Interface mutations in an antibody Fv designed against ThiS

The target is the bacterial sulfur carrier protein ThiS: MRVRYGQQEYEFAERMSVRKLLERLGVLPETVVVVRNEEIVTEDEMLDINDEVELIRVVSGGRAGV

The starting Fv, with its heavy chain (HC) and light chain (LC) each numbered sequentially, is: VH: QVQLQQPGADLVRPGVSVKLSCKASGYTFTDNAMNWVKQRPGQGLEWIGMIIPRYGYTRLSQKFKDKATLTVDKSSSTAYMQLSSPTSEDSAVYYCARNNRDTLAFDYWGQGTLVTVSA VL: DIVLTQSPASLTVSLGQRATISCRASKSVILRGNNLLEWYQQKPGQPPKLLIYRASTLQSGIPARFSGSGSRTDFTLTINPVEADDVATYYCQQDLGNPITFGGGTKLEIK

Here is the predicted structure of the unmutated complex.
């Protein structure tokens, strides 16, 4: 999959969940909107090797449970 | 050249909702988030919220969650902010401001709309 | 809310001198190693104009006499040398937390 976060680009040759991707990139879930192939997806959804993924920075709504 | 076009003024009666417009040109409208900012006369700047035009996704300041509604019309490259139940406290200049594609910095601003809520 | 406190509220400097404006955040504004702090210039009757983003990066088209420094909670905008065109109000902004907040502004005048 190809992942864009601002000016940073990443490539992964494996499928993984959105949650796993964010963990690997060190990205807090509440700071981004995750887009897979032009659709917003949640942490529990899967990303495949041919997916186009974008992380769009948003302001955090606060830090509940951090 | 990037431009955000806003009407210069709007006279509003108390309690009558108003919808402010921000027409974008000079870039792909769906590539950048749009923000709305309030400035009362002689006062500082107050963020209202943001919208991601491609997806209609919004984040609002808690203060404005029951006051402002953000929408877009992608076909006309126009962002909107609706003010519900206006009072004299809503009299201000309202700016739209675009996020830079890679940051949350506001790299382009509209000229602002002066909203006057009559007593 | 992250509160940004600017000082001074106003300052008057001579042409060619250095102006220094402070912005202090009520908590750190760092995310992934970046200070999420901006500086804007606003002239009367005009919208704000972006000068500096990420605390110290100069926006394209802004003169090099503007500079930003600081980290975490303490930030400075420096104008050196001050020119007549710099008469304006200056605002800092953080974009880490909801809501996005601005400093109260600093009015720069030239004597």
């Amino acid at each position: 999959m190809r992942v864009r976060y601002g000016q940073q680009e990443y490539e992964f040759a494996e499928r993984m969940s959105v949650r796993k991707l964010l963990e690997r990139l060190g990205v807090l879930p509440e700071t981004v909107v995750v887009v897979r192939n032009e659709e917003i997806v949640t942490e529990d959804e899967m990303l495949d090797i041919n997916d186009e993924v974008e992380l769009i920075r948003v302001v955090s709504g606060g830090r509940a449970g951090v | 050249q990037v431009q955000l076009q806003q009407p210069g003024a709007d006279l509003v009666r108390p309690g009558v909702s108003v919808k402010l417009s921000c027409k974008a040109s000079g870039y792909t409208f769906t590539d950048n988030a749009m923000n709305w900012v309030k400035q009362r006369p002689g006062q500082g700047l107050e963020w209202i919220g943001m919208i991601i035009p491609r997806y209609g996704y919004t984040r609002l300041s808690q203060k404005f969650k029951d006051k402002a509604t953000l929408t877009v019309d992608k076909s006309s490259s126009t962002a909107y902010m609706q003010l519900s139940s206006p009072t004299s406290e809503d009299s201000a200049v309202y700016y739209c401001a675009r996020n830079n594609r890679d940051t949350l910095a506001f790299d382009y601003w509209g000229q602002g709309t002066l909203v006057t809520v009559s007593a | 809310d992250i509160v940004l406190t600017q000082s001074p509220a106003s300052l008057t400097v001579s042409l060619g001198q250095r102006a220094t404006i402070s912005c202090r955040a009520s908590k750190s504004v760092i995310l992934r190693g970046n200070n999420l702090l901006e500086w804007y210039q606003q002239k009367p009757g005009q919208p704000p104009k972006l000068l500096i983003y990420r605390a110290s990066t100069l926006q394209s088209g802004i003169p090099a006499r503007f500079s930003g420094s600081g980290s975490r909670t303490d930030f400075t905008l420096t104008i050196n040398p001050v020119e007549a065109d710099d008469v304006a109000t200056y605002y800092c902004q953080q974009d880490l937390g909801n809501p996005i907040t601005f400093g109260g502004g600093t009015k720069l005048e030239i004597k």

Every structure and binding outcome described here comes from computational prediction, not measurement.

The first step changes HC D to N at position 102, where the aspartate rests against target Q7 and hydrogen bonds to it. The mutation is predicted to be strongly deleterious and is dropped. The Fv can no longer be placed reliably on the target, so no contacts explain why such a similar side chain fares so poorly.

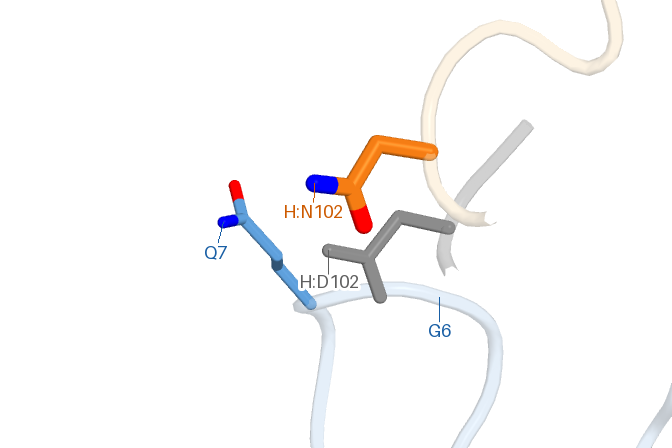
HC D to N at position 102 near target G6 and Q7, with the old side chain gray, the new one orange and target residues blue. Only one of the repeated predictions is pictured each time, with dashes for its possible hydrogen bonds; the text counts only contacts that most of the models share.

Next comes LC L to M at position 96, a residue whose backbone hydrogen bonds to target R57. The change is predicted to be neutral, and leucine stays. Methionine only grazes target S60, suggesting that its flexible side chain finds little extra to hold.

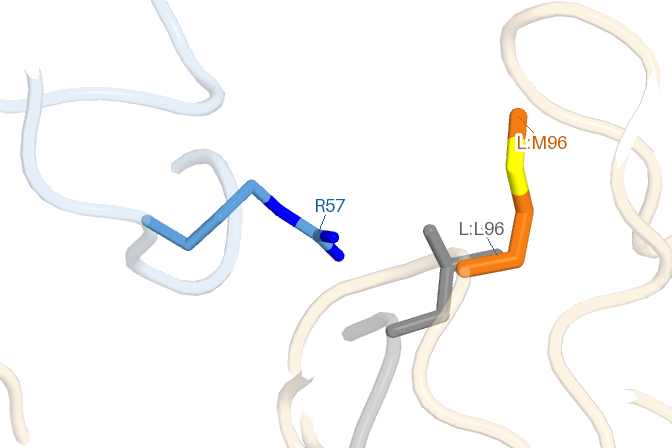
LC L to M at position 96, beside target R57.

Step three mutates HC T to D at position 103, in CDR-H3, where threonine has no consistent target contact. Predicted affinity increases, making this the best design so far. Aspartate has no consistent contact either, but other residues adjust: HC D102 hydrogen bonds to the target Q7 backbone, HC L104 meets target V59 and LC L31 meets target L28, while LC N98 loses its backbone bond to target S60. The acid may reposition the loop or complement the charge of target R57 from a distance.

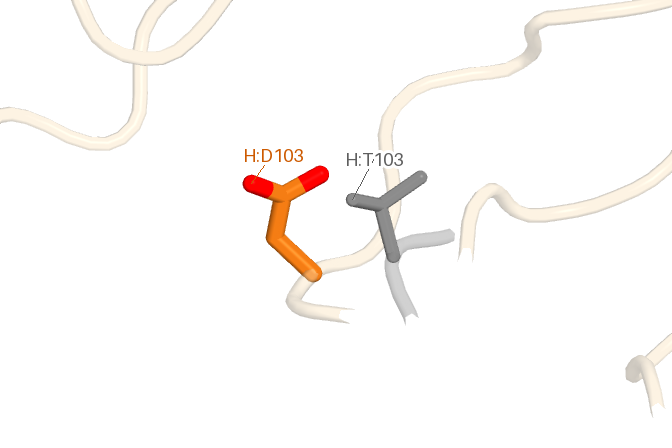
HC T to D at position 103, with no target residue near enough to draw.

Step four combines LC L to D at position 31 with LC I to F at position 100. The leucine lies against target L28, T31 and R57, and the isoleucine against target V59. The pair is predicted to weaken binding and is discarded. Phenylalanine still meets V59, but aspartate disengages from the target. A charge may be ill suited beside target L28, although the larger ring could also be responsible.

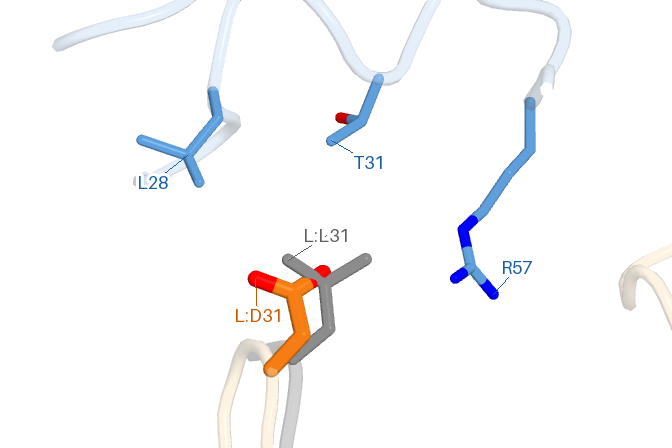
LC L to D at position 31, with target L28, T31 and R57.

Step five pairs HC D to G at position 102 with LC L to T at position 31. The aspartate contacts target Q7 and bonds to its backbone, while the leucine touches target L28, T31 and R57. Together they are predicted to be beneficial, and both are carried forward. Glycine lightly brushes target Y5, G6 and R57, and threonine just reaches target L28. Elsewhere, LC R32 exchanges a hydrogen bond to the target G26 backbone for one to target Q8, and HC R59 gains contact with target S60. Smaller residues may let the loops settle, but neither mutation can be credited alone.

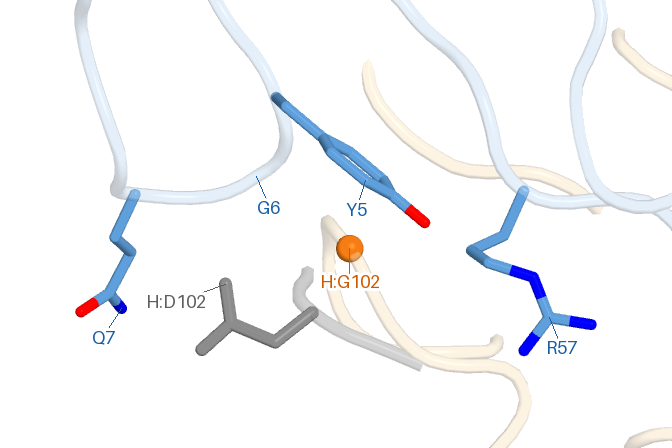
HC D to G at position 102, with target Y5, G6, Q7 and R57.

In step six, the mutation is HC L to F at position 104, which sits against target R57 and V58. Predicted affinity decreases sharply, so leucine is retained. Phenylalanine keeps the same partners, and HC R59 loses target S60. These contacts hardly account for so large an effect, though a rigid ring may fit the space poorly.

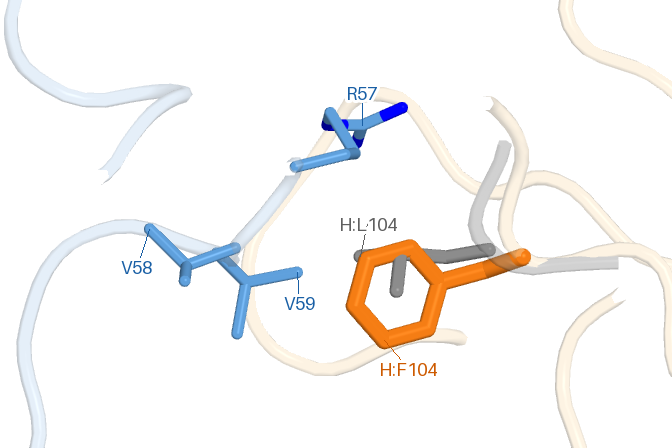
HC L to F at position 104, beside target R57, V58 and V59.

Step seven alters CDR-L3 with LC D to E at position 95 and LC N to Y at position 98. The aspartate holds target R57 through a salt bridge and a backbone hydrogen bond, and the asparagine lies along target V59 and S60. This combination is predicted to weaken binding greatly and is rejected. No dependable binding mode emerges. The longer acid may misalign the salt bridge, or tyrosine may crowd the target loop.

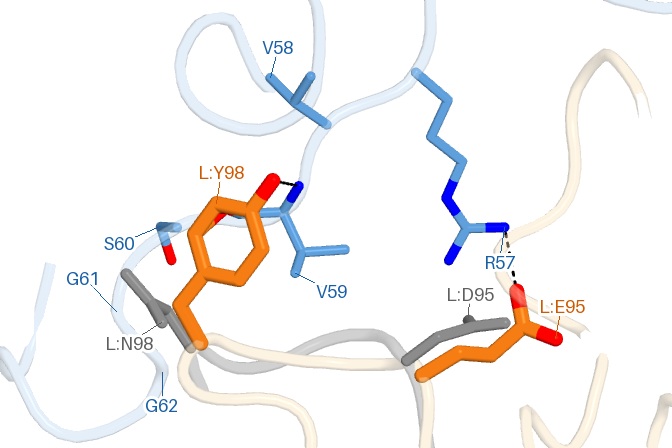
LC D to E at position 95 and N to Y at position 98, with target residues R57 through G62.

Step eight reverses two charges, with HC R to E at position 101 and LC R to D at position 32. HC R101 forms a salt bridge with target E54 but lies near the like charge of target R4. LC R32 contacts target Y5, G26 and V27, and hydrogen bonds to target Q8, Y10 and the L25 backbone. The prediction is strongly deleterious, and both arginines stay. Glutamate bonds to target Q7, aspartate only skims target G26 to L28, and HC Y55 loses its hydrogen bond to target E38. The lost interactions probably outweigh any relief of repulsion.

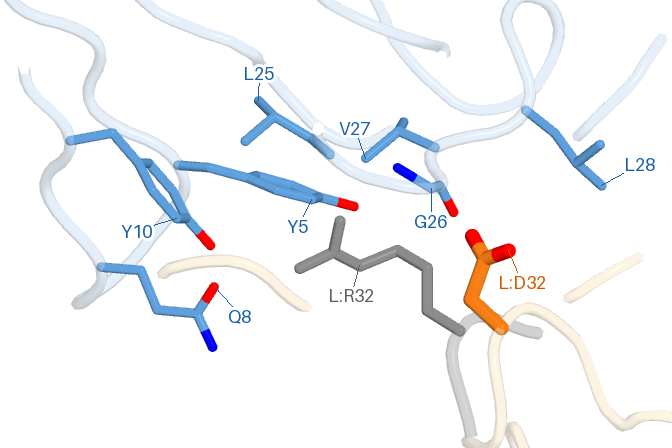
LC R to D at position 32, with target Y5, Q8, Y10 and L25 through L28.

Step nine introduces HC D to R at position 103, where aspartate now makes marginal contact with target R57. A large decrease in predicted affinity follows, and aspartate is kept. The complex cannot be modelled with confidence, but repulsion from R57 would fit the order seen at this position: acid ahead of neutral threonine, and arginine far behind the acid.

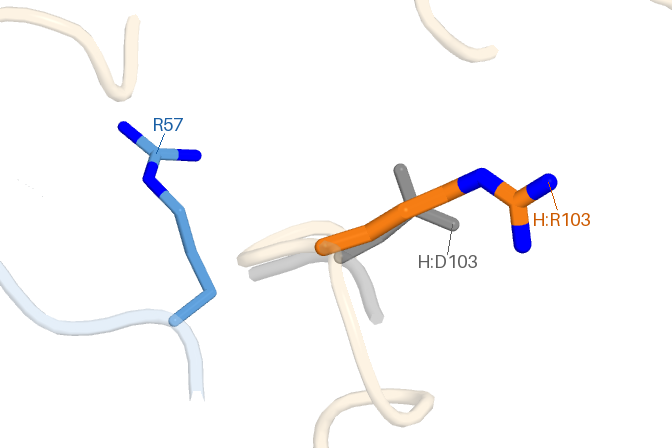
HC D to R at position 103, near target R57.

Step ten makes LC N to L at position 98 and LC I to L at position 100. Both original residues touch target V59, and the asparagine also touches target S60. The pair is predicted to be highly deleterious and is set aside. The placement of the Fv is uncertain. CDR-L3 may need a polar residue at 98, the shape of isoleucine at 100, or both.

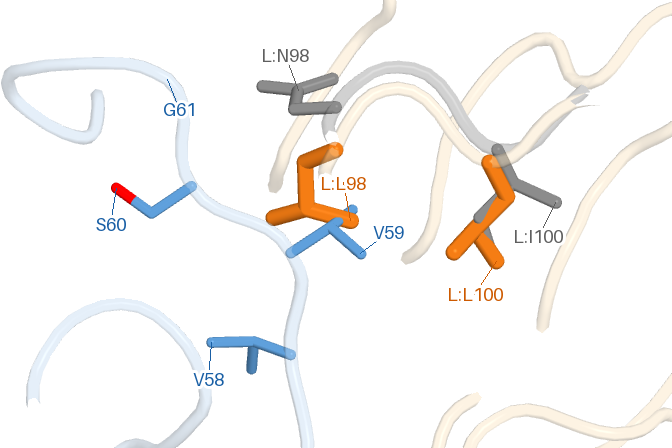
LC N to L at position 98 and I to L at position 100, overlaid on the earlier design's pose with target V58 through G61.

Step eleven turns to CDR-H2, with HC I to P at position 52. Isoleucine packs against the hydrophobic target residues V33 and I56. Predicted affinity decreases steeply, leaving the best design so far unchanged. No reliable pose is found. Proline restricts the backbone and lacks an amide hydrogen, so it may distort the loop as well as remove packing.

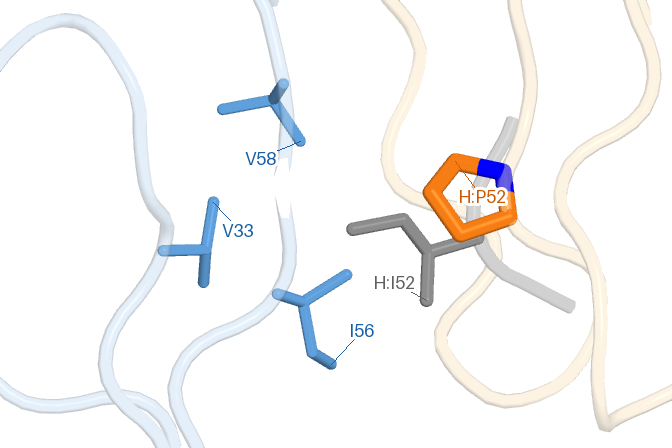
HC I to P at position 52, with target V33, I56 and V58.

In the same loop, step twelve tests HC T to S at position 58, which only brushes target G65. The mutation is predicted to be neutral and is not adopted. Serine has no lasting target contact, suggesting that the threonine methyl matters little. HC R59 again loses target S60, so that contact alone seems to count for little.

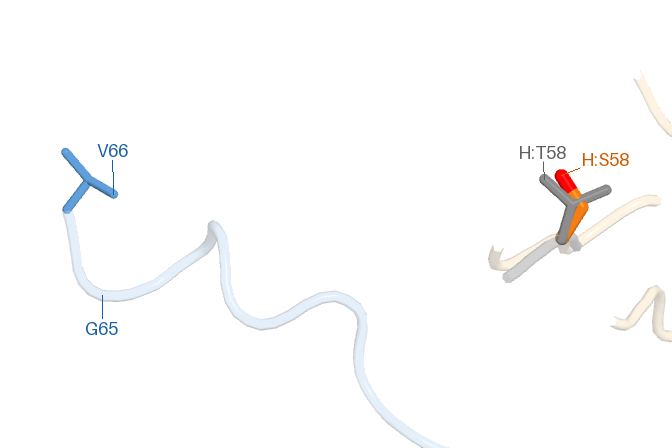
HC T to S at position 58, near target G65 and V66.

Step thirteen changes LC R to K at position 32, where arginine spans target Y5, Q8, Y10 and L25 to V27. This is predicted to weaken binding, and arginine remains. Lysine keeps only the hydrogen bond to the target L25 backbone. Positive charge alone appears insufficient, probably because the flat guanidinium group offers a packing surface and a spread of hydrogen bond donors that an amine cannot match.

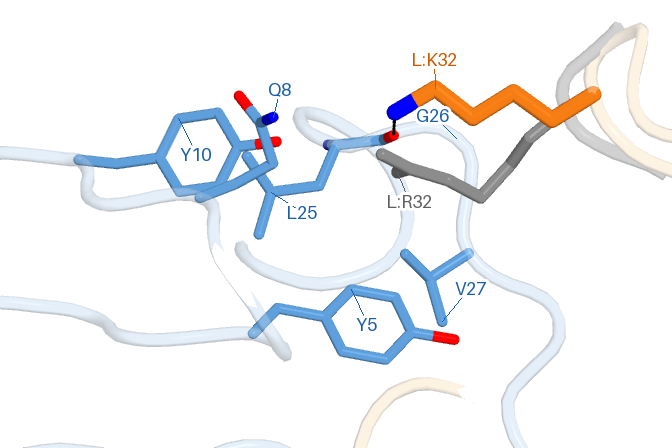
LC R to K at position 32, with target Y5, Q8, Y10 and L25 through V27.

Step fourteen is HC M to V at position 50, whose side chain rests on target V58. Binding is predicted to weaken greatly, so methionine stays. Valine makes no steady contact, although HC I52 now meets V58. The shorter, branched side chain probably leaves a gap that its neighbor cannot adequately fill.

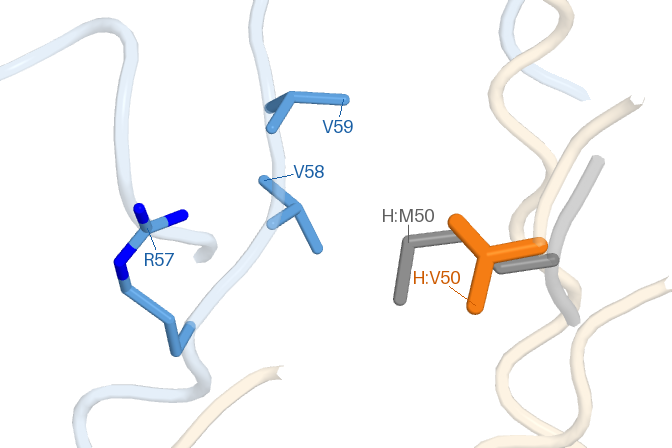
HC M to V at position 50, with target R57, V58 and V59.

Step fifteen makes LC L to V at position 96, where leucine now lightly touches target T31 and V59. Predicted affinity decreases, and the mutation is dropped. Valine just reaches target R57. HC M50 and L104 gain contact with target V59, but HC Y55 loses packing on target E38, HC R59 loses target S60 and LC R32 loses its bond to target Q8. Since methionine is tolerated here, branching next to the backbone may be what shifts the fit.

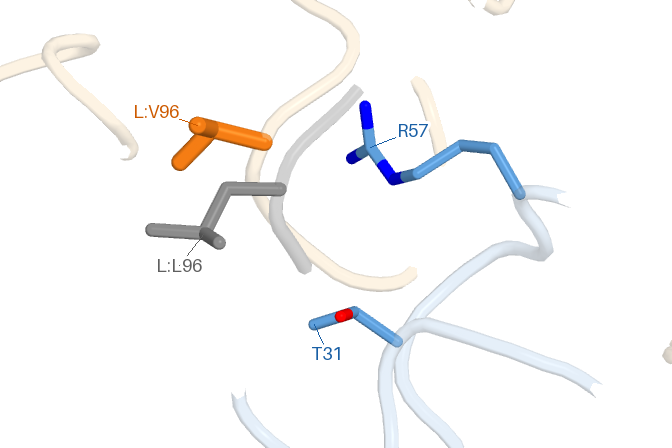
LC L to V at position 96, with target T31 and R57.

Step sixteen removes a hydroxyl through HC Y to F at position 57, whose ring lies on target V33, I40 and V58. The mutation is predicted to strengthen binding and joins the best design so far. Phenylalanine keeps the same partners, while LC R32 loses its bond to target Q8 and LC N98 its packing on target S60. The contacts show no obvious gain, but this nonpolar patch plausibly prefers a ring with no polar group to desolvate.

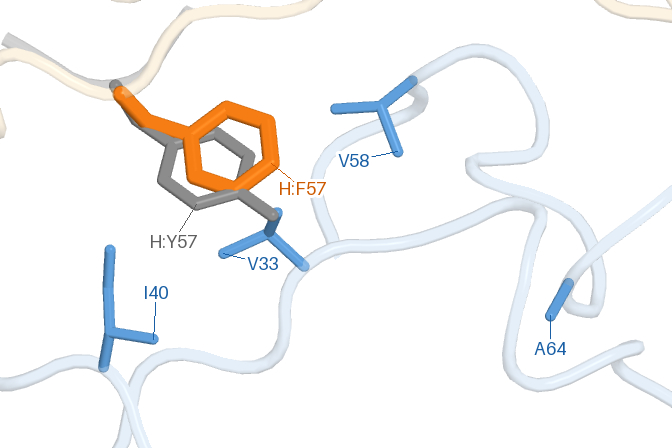
HC Y to F at position 57, with target V33, I40, V58 and A64.

Step seventeen combines HC G to W at position 102 with LC R to I at position 32. Glycine skims target Y5, G6 and R57, while arginine contacts target Y5, G26 and V27 and bonds to target Y10 and the L25 backbone. The pair is predicted to be strongly deleterious and is not kept. Tryptophan lies against target G6 and Q7, and isoleucine retains only target G26. Losing the arginine network probably contributes, as with lysine, though the tryptophan may carry its own cost.

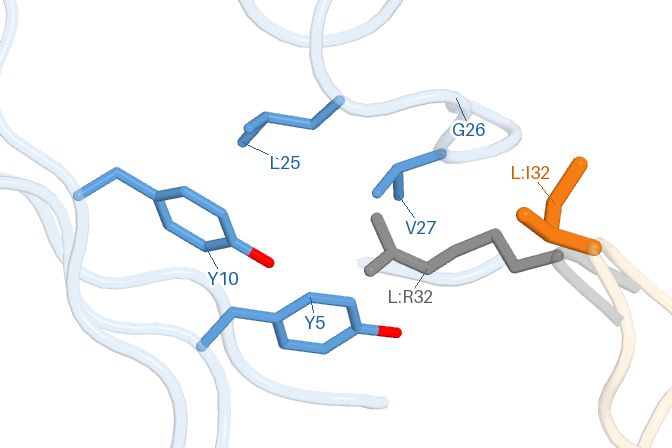
LC R to I at position 32, with target Y5, Y10 and L25 through V27.

The best design overall is the one from step sixteen: VH: QVQLQQPGADLVRPGVSVKLSCKASGYTFTDNAMNWVKQRPGQGLEWIGMIIPRYGFTRLSQKFKDKATLTVDKSSSTAYMQLSSPTSEDSAVYYCARNNRGDLAFDYWGQGTLVTVSA VL: DIVLTQSPASLTVSLGQRATISCRASKSVITRGNNLLEWYQQKPGQPPKLLIYRASTLQSGIPARFSGSGSRTDFTLTINPVEADDVATYYCQQDLGNPITFGGGTKLEIK

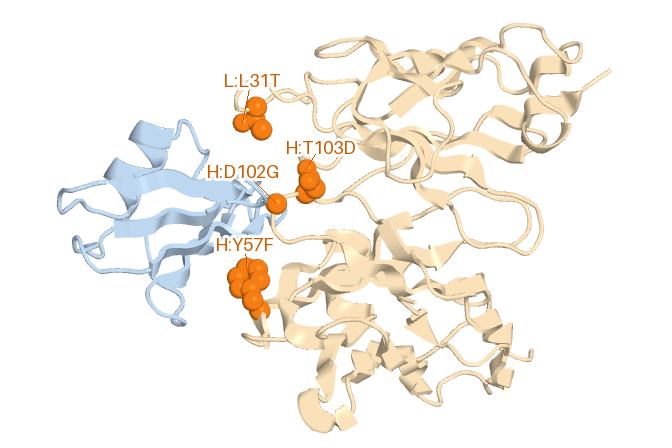
The final complex, with the target pale blue, the binder pale orange and side chains that differ from the start as orange spheres.

This design carries HC F57, G102 and D103 together with LC T31. Its predicted binding is far stronger than that of the starting Fv, although the modelled interface is only moderately confident.

The predictions favor a binder that covers the target's hydrophobic surface with closely fitted side chains. HC I52, Y55 and F57 cover target V33, V35, I40 and I56, with Y55 also hydrogen bonding to target E38 and phenylalanine preferred to tyrosine at HC 57. Target V58 is best served by the reach of HC M50 and the aliphatic shape of HC L104, while HC W47, LC N98 and LC I100 surround target V59. Among polar contacts, the models favor keeping LC D95 against target R57, HC R101 against target E54, and LC R32 between target Y5, Y10 and L25 to V27, although only R32 among these is tested alone.

They also favor an acid at HC 103 and, as a pair, glycine at HC 102 with threonine at LC 31. They disfavor arginine at HC 103, asparagine at HC 102, proline at HC 52, phenylalanine at HC 104, and valine at HC 50 or LC 96. At the closely fitted positions, preserving charge or hydrophobicity appears insufficient unless the side chain also keeps its length and shape.